# Nanobody mutations at a helical face of ribosome hibernation promoting factor

This site on the gammaproteobacterial ribosome hibernation promoting factor mixes exposed tyrosines and methionines with acidic and basic side chains. A binder must cover the nonpolar patches while compensating the polar groups it shields from water.

Target sequence: MQLNVSGHHVEVTESMRDYVGAKVDKIARHFDIVSDVQCILTVEKLRHKAEATAKVNGGTIHCEHTEEDMYAAIDGLVDKLERRVRKYKEKQVDHHARDNQKTRFA

Starting nanobody (VHH) sequence: QVQLQESGGGLVQAGGSLRLSCAASGNISSINFMGWYRQAPGKEREFVAGIAGSRTSYADSVKGRFTISRDNAKNTVYLQMNSLKPEDTAVYYCAADDGRRLKEYWGQGTQVTVSS

Co-folded model of the target and the binder:
Amino acid sequence: MQLNVSGHHVEVTESMRDYVGAKVDKIARHFDIVSDVQCILTVEKLRHKAEATAKVNGGTIHCEHTEEDMYAAIDGLVDKLERRVRKYKEKQVDHHARDNQKTRFA
Amino acid sequence: QVQLQESGGGLVQAGGSLRLSCAASGNISSINFMGWYRQAPGKEREFVAGIAGSRTSYADSVKGRFTISRDNAKNTVYLQMNSLKPEDTAVYYCAADDGRRLKEYWGQGTQVTVSS
Repeated sequence: MQLNVSGHHVEVTESMRDYVGAKVDKIARHFDIVSDVQCILTVEKLRHKAEATAKVNGGTIHCEHTEEDMYAAIDGLVDKLERRVRKYKEKQVDHHARDNQKTRFA
Repeated sequence: QVQLQESGGGLVQAGGSLRLSCAASGNISSINFMGWYRQAPGKEREFVAGIAGSRTSYADSVKGRFTISRDNAKNTVYLQMNSLKPEDTAVYYCAADDGRRLKEYWGQGTQVTVSS
């Protein structure tokens, strides 16, 4: 799994990069369908936005979350990303089960 | 202007335990993140563990052996290190990050030496 973390008009601190990295790595290891993740951190006045685009088998997933603190934004982003990746994985399993069931009956 | 003071380092035998502390002082009202990094001789500094709010994060190499916790009343973060290995030998640095200003602060470091 490849991870890139960048800032839009901000310099990403070492702590912030590693905080995102550890959490995204956990998701990618648990859900073996994630290959690349691009994270962009943006600050505009009091709004701190964390966004991610994850490449998964056969598609992409985009999530974002905004808070008044970048660590809170990252936490919300990671929660959303994990839920979206899990749902995507479950759809793939369901499709395989239905396809196998059809083949058995055909 | 944030100061971080580490304590609790030392020499320990493999399999042993140590508890590191890092007290933050100064203008700390917007510090959300606190964590630990380590640097072994001839290696790059690496992330060990972090805590922001009630959420924790760990490097794979220490998961299940190290636990980070924070006492907000004392503005102090702790790293409980169990089942220590010679590979854990390093200078351990406390880090703090202001998540509103994206400004990072570092402690002086404390030596942890794990003998075989």

All structures and outcomes were computed, and none was measured experimentally. Numbering is sequential along each chain and follows no antibody scheme. Each variant was made from, and compared with, the baseline, meaning the best design up to that point. All mutations are in the binder.

In the starting model, the binder's F33 (CDR1) and A52 (CDR2) lay against target Y19 and Y71, while its CDR3 and framework met the helix beginning at target E14.

## The CDR2 and CDR3 contacts

The A52I/R100N variant was predicted to bind the target much more loosely. In CDR2, isoleucine kept the contact with target Y71 but lost Y19. In CDR3, R100 had formed a salt bridge with target E68 and a backbone hydrogen bond to H48, whereas the short, neutral asparagine held no stable contact. Either change could have been responsible.

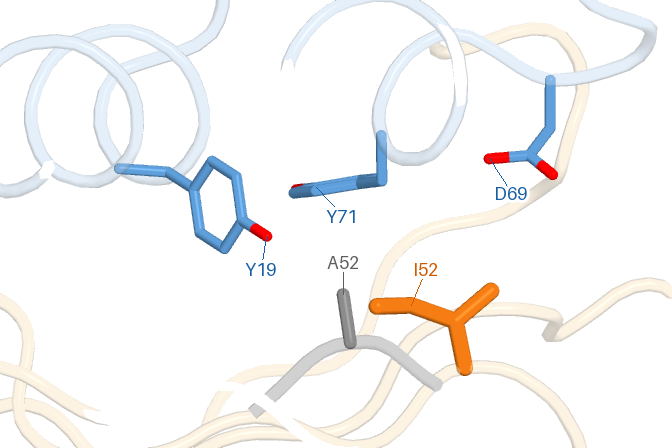
A52I near target Y19, D69 and Y71, with the old side chain gray, the new one orange and target residues blue. Each close-up shows one of several predicted models, with close polar atoms joined by dashes; some don't hold up in repeat predictions, and the text doesn't count them.

R55S/D97G performed like the baseline in the model. Serine in CDR2 exchanged a salt bridge with target D79 for hydrogen bonds to Y19 and K23. Glycine in CDR3 gave up hydrogen bonds to target T13 and Y71. Either the gains offset the losses, or the original contacts were worth little.

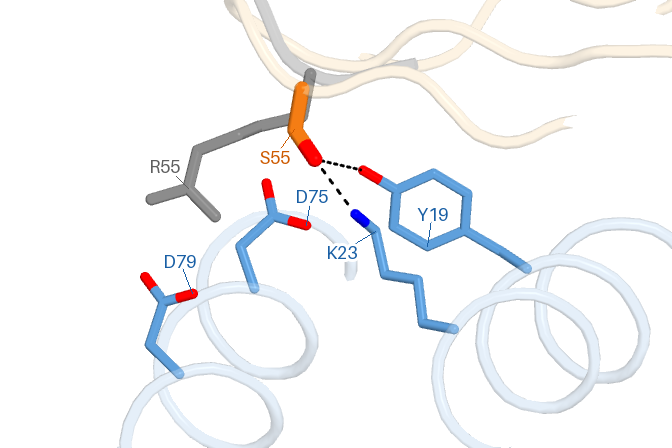
R55S with target Y19, K23, D75 and D79.

S57A/G99A was a better predicted binder and became the baseline. Alanine 57 in CDR2 still rested on target Y19, perhaps suiting the ring better without a hydroxyl. Position 99 in CDR3 switched its backbone hydrogen bond from target M70 to H48. These contacts did not establish which mutation helped.

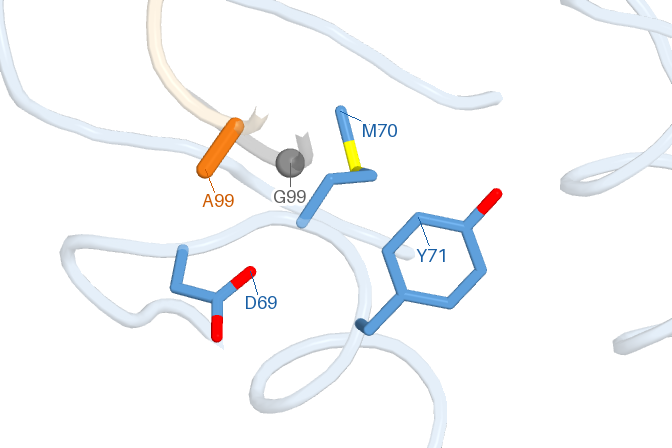
G99A with target D69, M70 and Y71.

The D97N/L102W variant was expected to bind about as well as the baseline. Asparagine lost the hydrogen bonds to target T13, S15 and Y71. Tryptophan, also in CDR3, extended leucine's contacts with target V10 and M16 to V43, H48 and M70. This patch evidently had room for a large ring, although the pair brought no net gain.

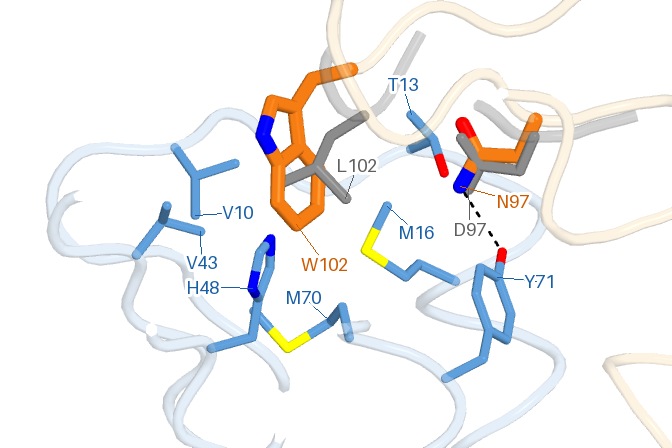
L102W and D97N with target V10, T13, M16, V43, H48, M70 and Y71.

## CDR1 and the surface around the target tyrosines

F33L/R55F strongly destabilized the modelled complex. No reliable binding geometry emerged, so new contacts could not be assigned. The mutations removed both the ring that spanned target S15, Y19 and Y71 and the positive charge paired with D79.

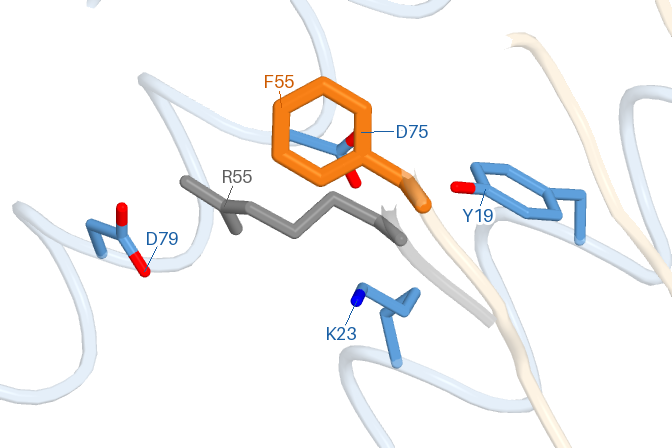
R55F with target Y19, K23, D75 and D79.

N32S/L102H was predicted to bind more tightly and was carried forward. Serine in CDR1 kept the hydrogen bond to target D69 while shedding asparagine's packing against D69 and Y71. Histidine touched target V10 but, unlike leucine, not M16. The shrinking contacts did not explain the improvement.

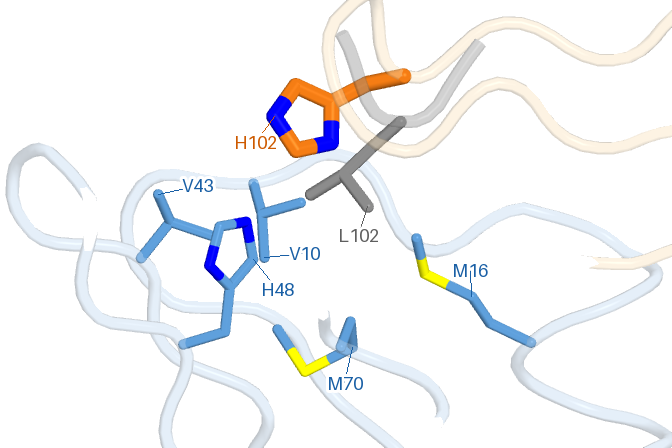
L102H with target V10, M16, V43, H48 and M70.

S32F/R55Y fell far below the baseline in the predictions. Phenylalanine covered target D69, Y71 and A72 but could not hydrogen-bond to D69. Tyrosine replaced the salt bridge to target D79 with a neutral hydrogen bond. Rings may have been poor partners for these carboxylates, which favor water or a countercharge.

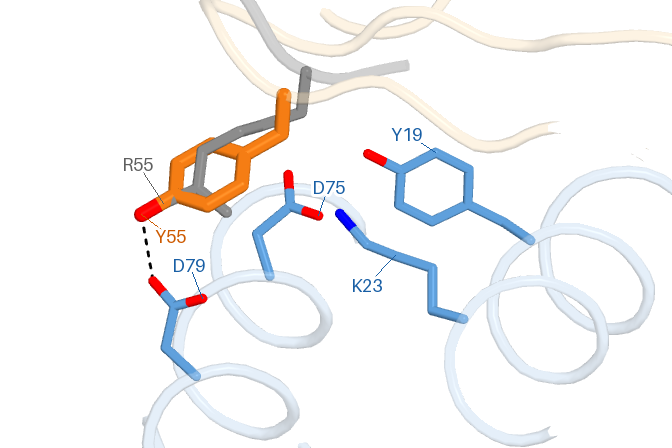
R55Y with target Y19, K23, D75 and D79.

T56L/D97L was a much worse predicted binder, and its placement on the target was uncertain. T56 in CDR2 had bonded to target K23 through its backbone, which leucine could in principle also do. D97 had used its side chain to bond to target T13 and Y71, which leucine could not. The cause remained unresolved.

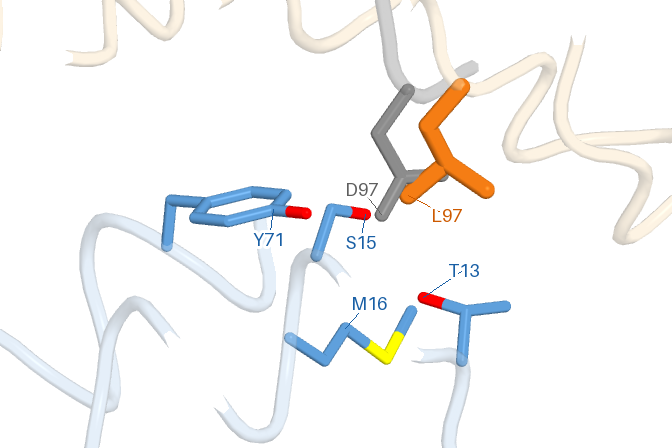
D97L with target T13, S15, M16 and Y71.

The F33Y/D97A variant was computed to bind worse. Tyrosine touched the same target residues as phenylalanine, with no new bond from its hydroxyl, and alanine retained only the packing on target Y71. The binder's framework Y37 also lost hydrogen bonds to target E14 and D18, suggesting a shift in the fit.

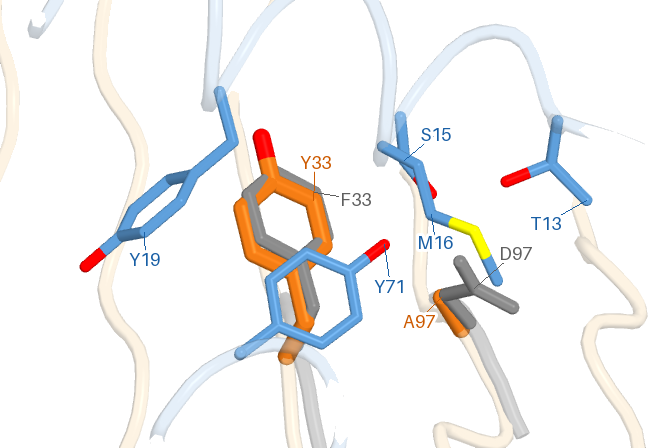
F33Y and D97A with target T13, S15, M16, Y19 and Y71.

## The start of the E14 helix and neighboring contacts

D97L/E104D greatly destabilized the predicted complex. Leucine reached target M16 but formed no hydrogen bonds. E104 in CDR3 had bonded to the backbone of target E14 and S15, capping the helix where amide groups are exposed. The shorter aspartate reached only S15, so an incomplete cap may have contributed.

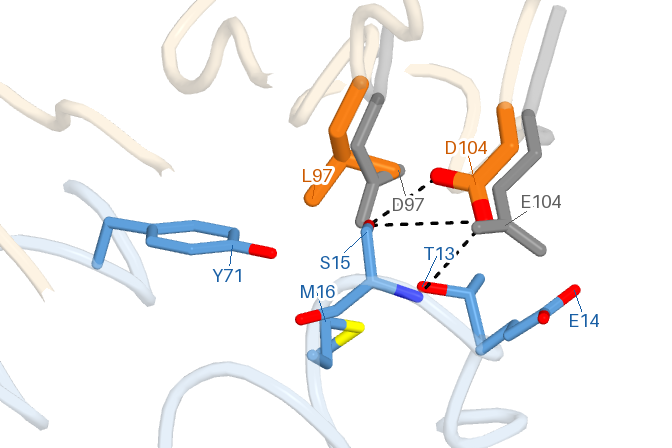
D97L and E104D with target T13, E14, S15, M16 and Y71.

A52V/Y58G was predicted to bind just like the baseline. Valine preserved the packing on target Y19 and Y71. Position 58 in CDR2 only grazed target A22 with either residue, which probably explains why losing its ring was tolerated.

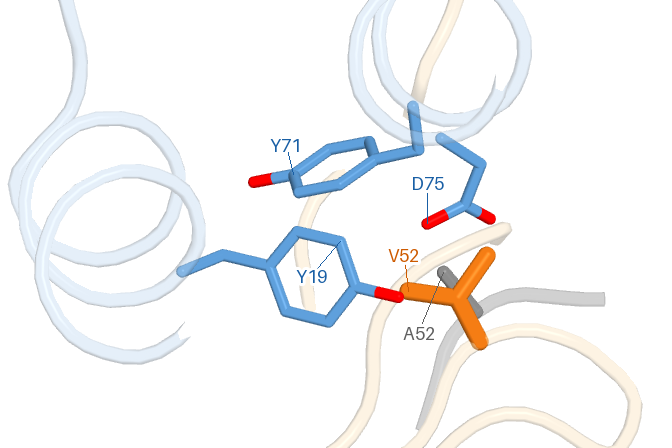
A52V with target Y19, Y71 and D75.

S32F/E104W greatly underperformed the baseline in the model. Phenylalanine again sacrificed the hydrogen bond to target D69. Tryptophan lay against target E14 and S15 without capping them, and the binder's Y37 and W106 lost contact with E14. Removing the like-charge pairing of binder E104 and target E14 did not make up for these changes.

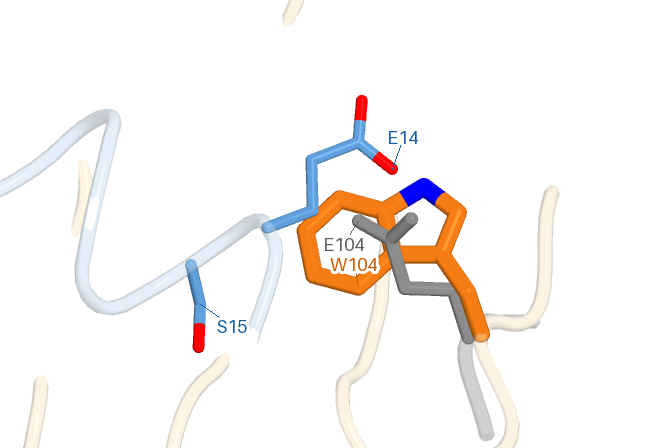
E104W with target E14 and S15, the old binder superimposed on the new pose.

## The CDR3 backbone and its surroundings

D97A/A99G was a better predicted binder and became the baseline. Alanine 97 gave up hydrogen bonds to target T13 and Y71 but still touched the Y71 ring. A99 had by now made only glancing contacts, whereas the restored glycine formed backbone hydrogen bonds to target H48 and M70. Binder R100 also bonded to H48. Glycine plausibly let the loop settle closer, although neither mutation was tested alone.

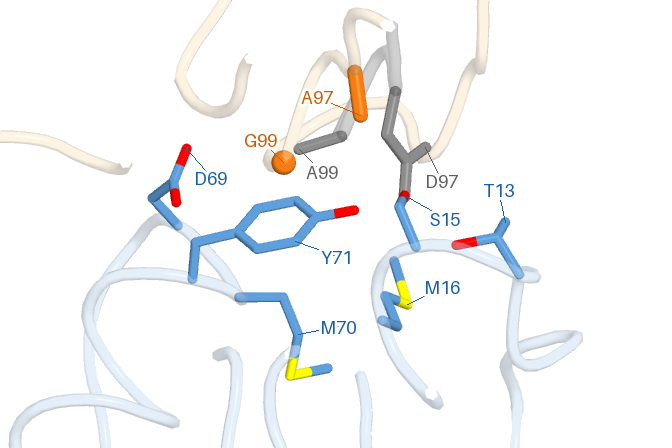
D97A and A99G with target T13, S15, M16, D69, M70 and Y71.

The F33L/G99L variant was expected to bind far worse. Leucine 33 reached the same target residues as phenylalanine, but without an aromatic face. Leucine 99 touched target V10 and M16 while losing both backbone hydrogen bonds, so added nonpolar contact appeared to be a poor substitute.

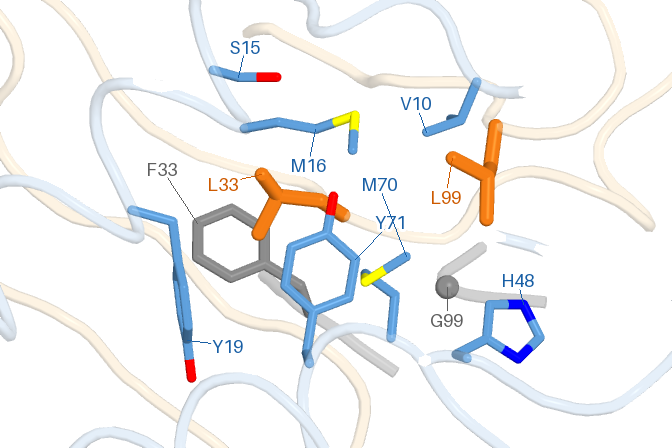
F33L and G99L with target V10, S15, M16, Y19, H48, M70 and Y71.

S32R/G99A destabilized the computed complex. Arginine turned the hydrogen bond to target D69 into a salt bridge, but alanine lost the backbone bonds to H48 and M70, and binder R100 lost its bond to H48. Since G99A had earlier accompanied an improvement, its effect may have depended on the other mutations present.

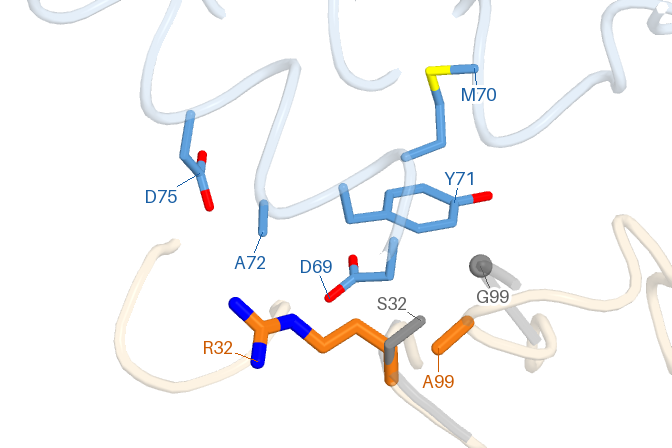
S32R and G99A with target D69, M70, Y71, A72 and D75.

## The tyrosine patch and its charged rim

F33D/A52L was predicted to bind much more loosely, with no dependable model of the complex. Both original residues had rested on target Y19. Placing a charge where a ring had been, while enlarging its neighbor, probably disrupted this patch.

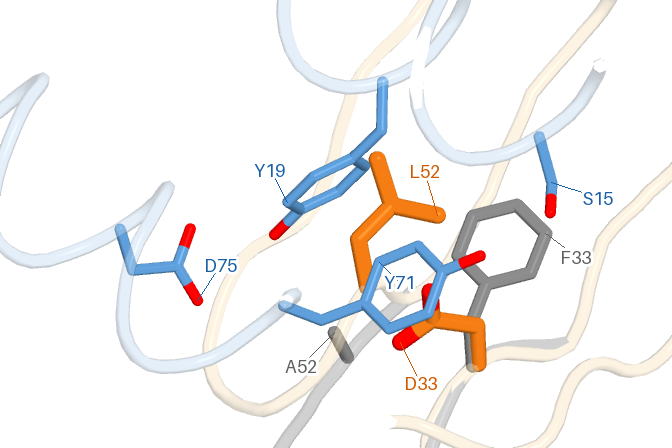
F33D and A52L with target S15, Y19, Y71 and D75, the variant superimposed on the earlier design's pose.

R55V/R100K underperformed the baseline in the predictions. Valine touched target D75 and made a backbone hydrogen bond to Y19, but lost the D79 salt bridge. Lysine stayed against target E68 and D69 without arginine's salt bridge or the bond to H48. Positive charge alone thus seemed insufficient to reproduce the contacts of R100.

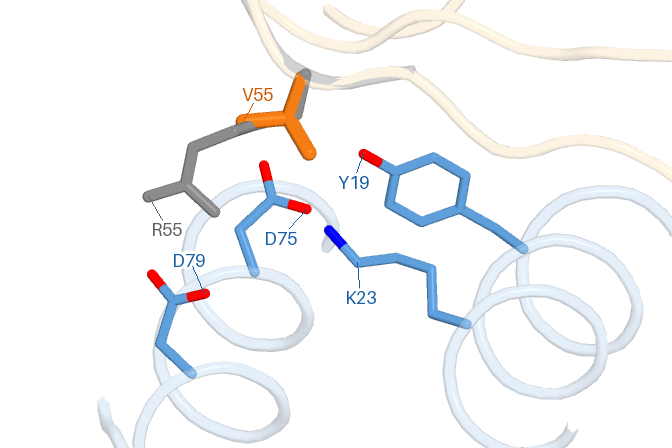
R55V with target Y19, K23, D75 and D79.

A97W/G99I was a far worse predicted binder. Tryptophan added contacts with target T13 and M16, while isoleucine leaned on D69 and lost the backbone bonds to H48 and M70. The combined bulk probably displaced CDR3.

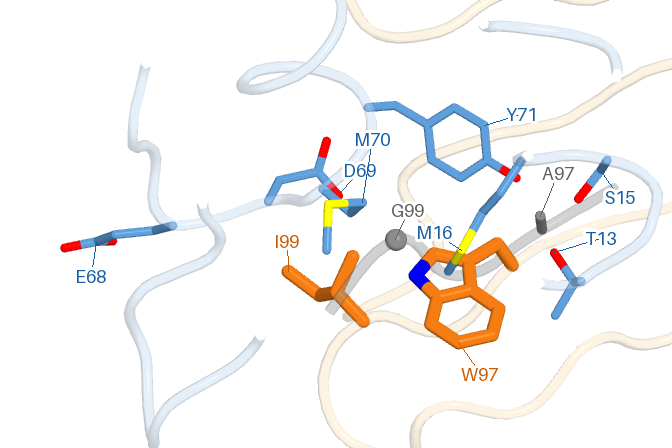
A97W and G99I with target T13, S15, M16, E68, D69, M70 and Y71.

The F33Y/A97V variant was computed to bind much worse. Both residues kept their target partners, so their own contacts did not explain the drop. As in the earlier F33Y variant, binder Y37 lost its hydrogen bond to target D18, hinting that even small additions here could shift the binder.

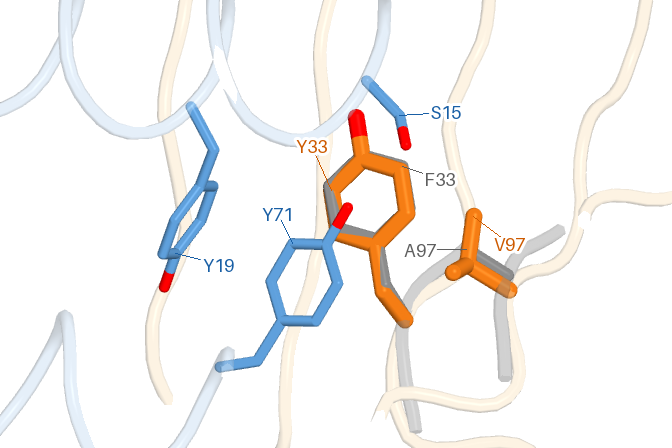
F33Y and A97V with target S15, Y19 and Y71.

## What the target favors

The best design carried N32S/S57A/D97A/L102H, with glycine restored at position 99. Its interface was modelled with confidence, and it was predicted to bind far better than the starting nanobody.

Final sequence: QVQLQESGGGLVQAGGSLRLSCAASGNISSISFMGWYRQAPGKEREFVAGIAGSRTAYADSVKGRFTISRDNAKNTVYLQMNSLKPEDTAVYYCAAADGRRHKEYWGQGTQVTVSS

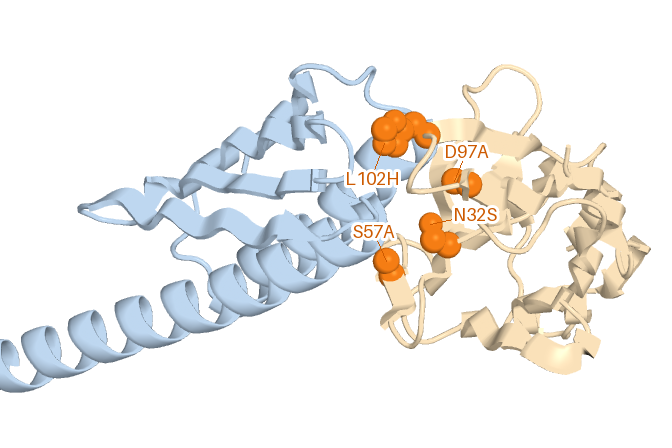
The final complex, with the target pale blue, the binder pale orange and side chains differing from the start as orange spheres.

Because mutations came in pairs, the preferences at single positions remain inferences. The predictions favored binder F33 against target Y19 and Y71, accompanied by alanine or valine at 52 and alanine at 57. Every variant replacing F33 fared worse. They also favored E104 capping the target helix at E14 and S15, beside the unmutated framework contacts of Y37, R45, F47 and W106.

In CDR3, the predictions favored a small residue at 97, glycine at 99 for backbone bonding to target H48 and M70, and arginine at 100 for target E68. Binder H102 ultimately contacted target V10, M16 and V43 and hydrogen-bonded to H48. At the rim, serine at 32 suited target D69, and arginine at 55 paired with D79, although serine was tolerated there.

The predictions argued against rings at binder positions 32 and 55, leucine or isoleucine at 52 and 99, hydrophobic side chains larger than alanine at 97, and shortening or removing the carboxylate side chain at 104.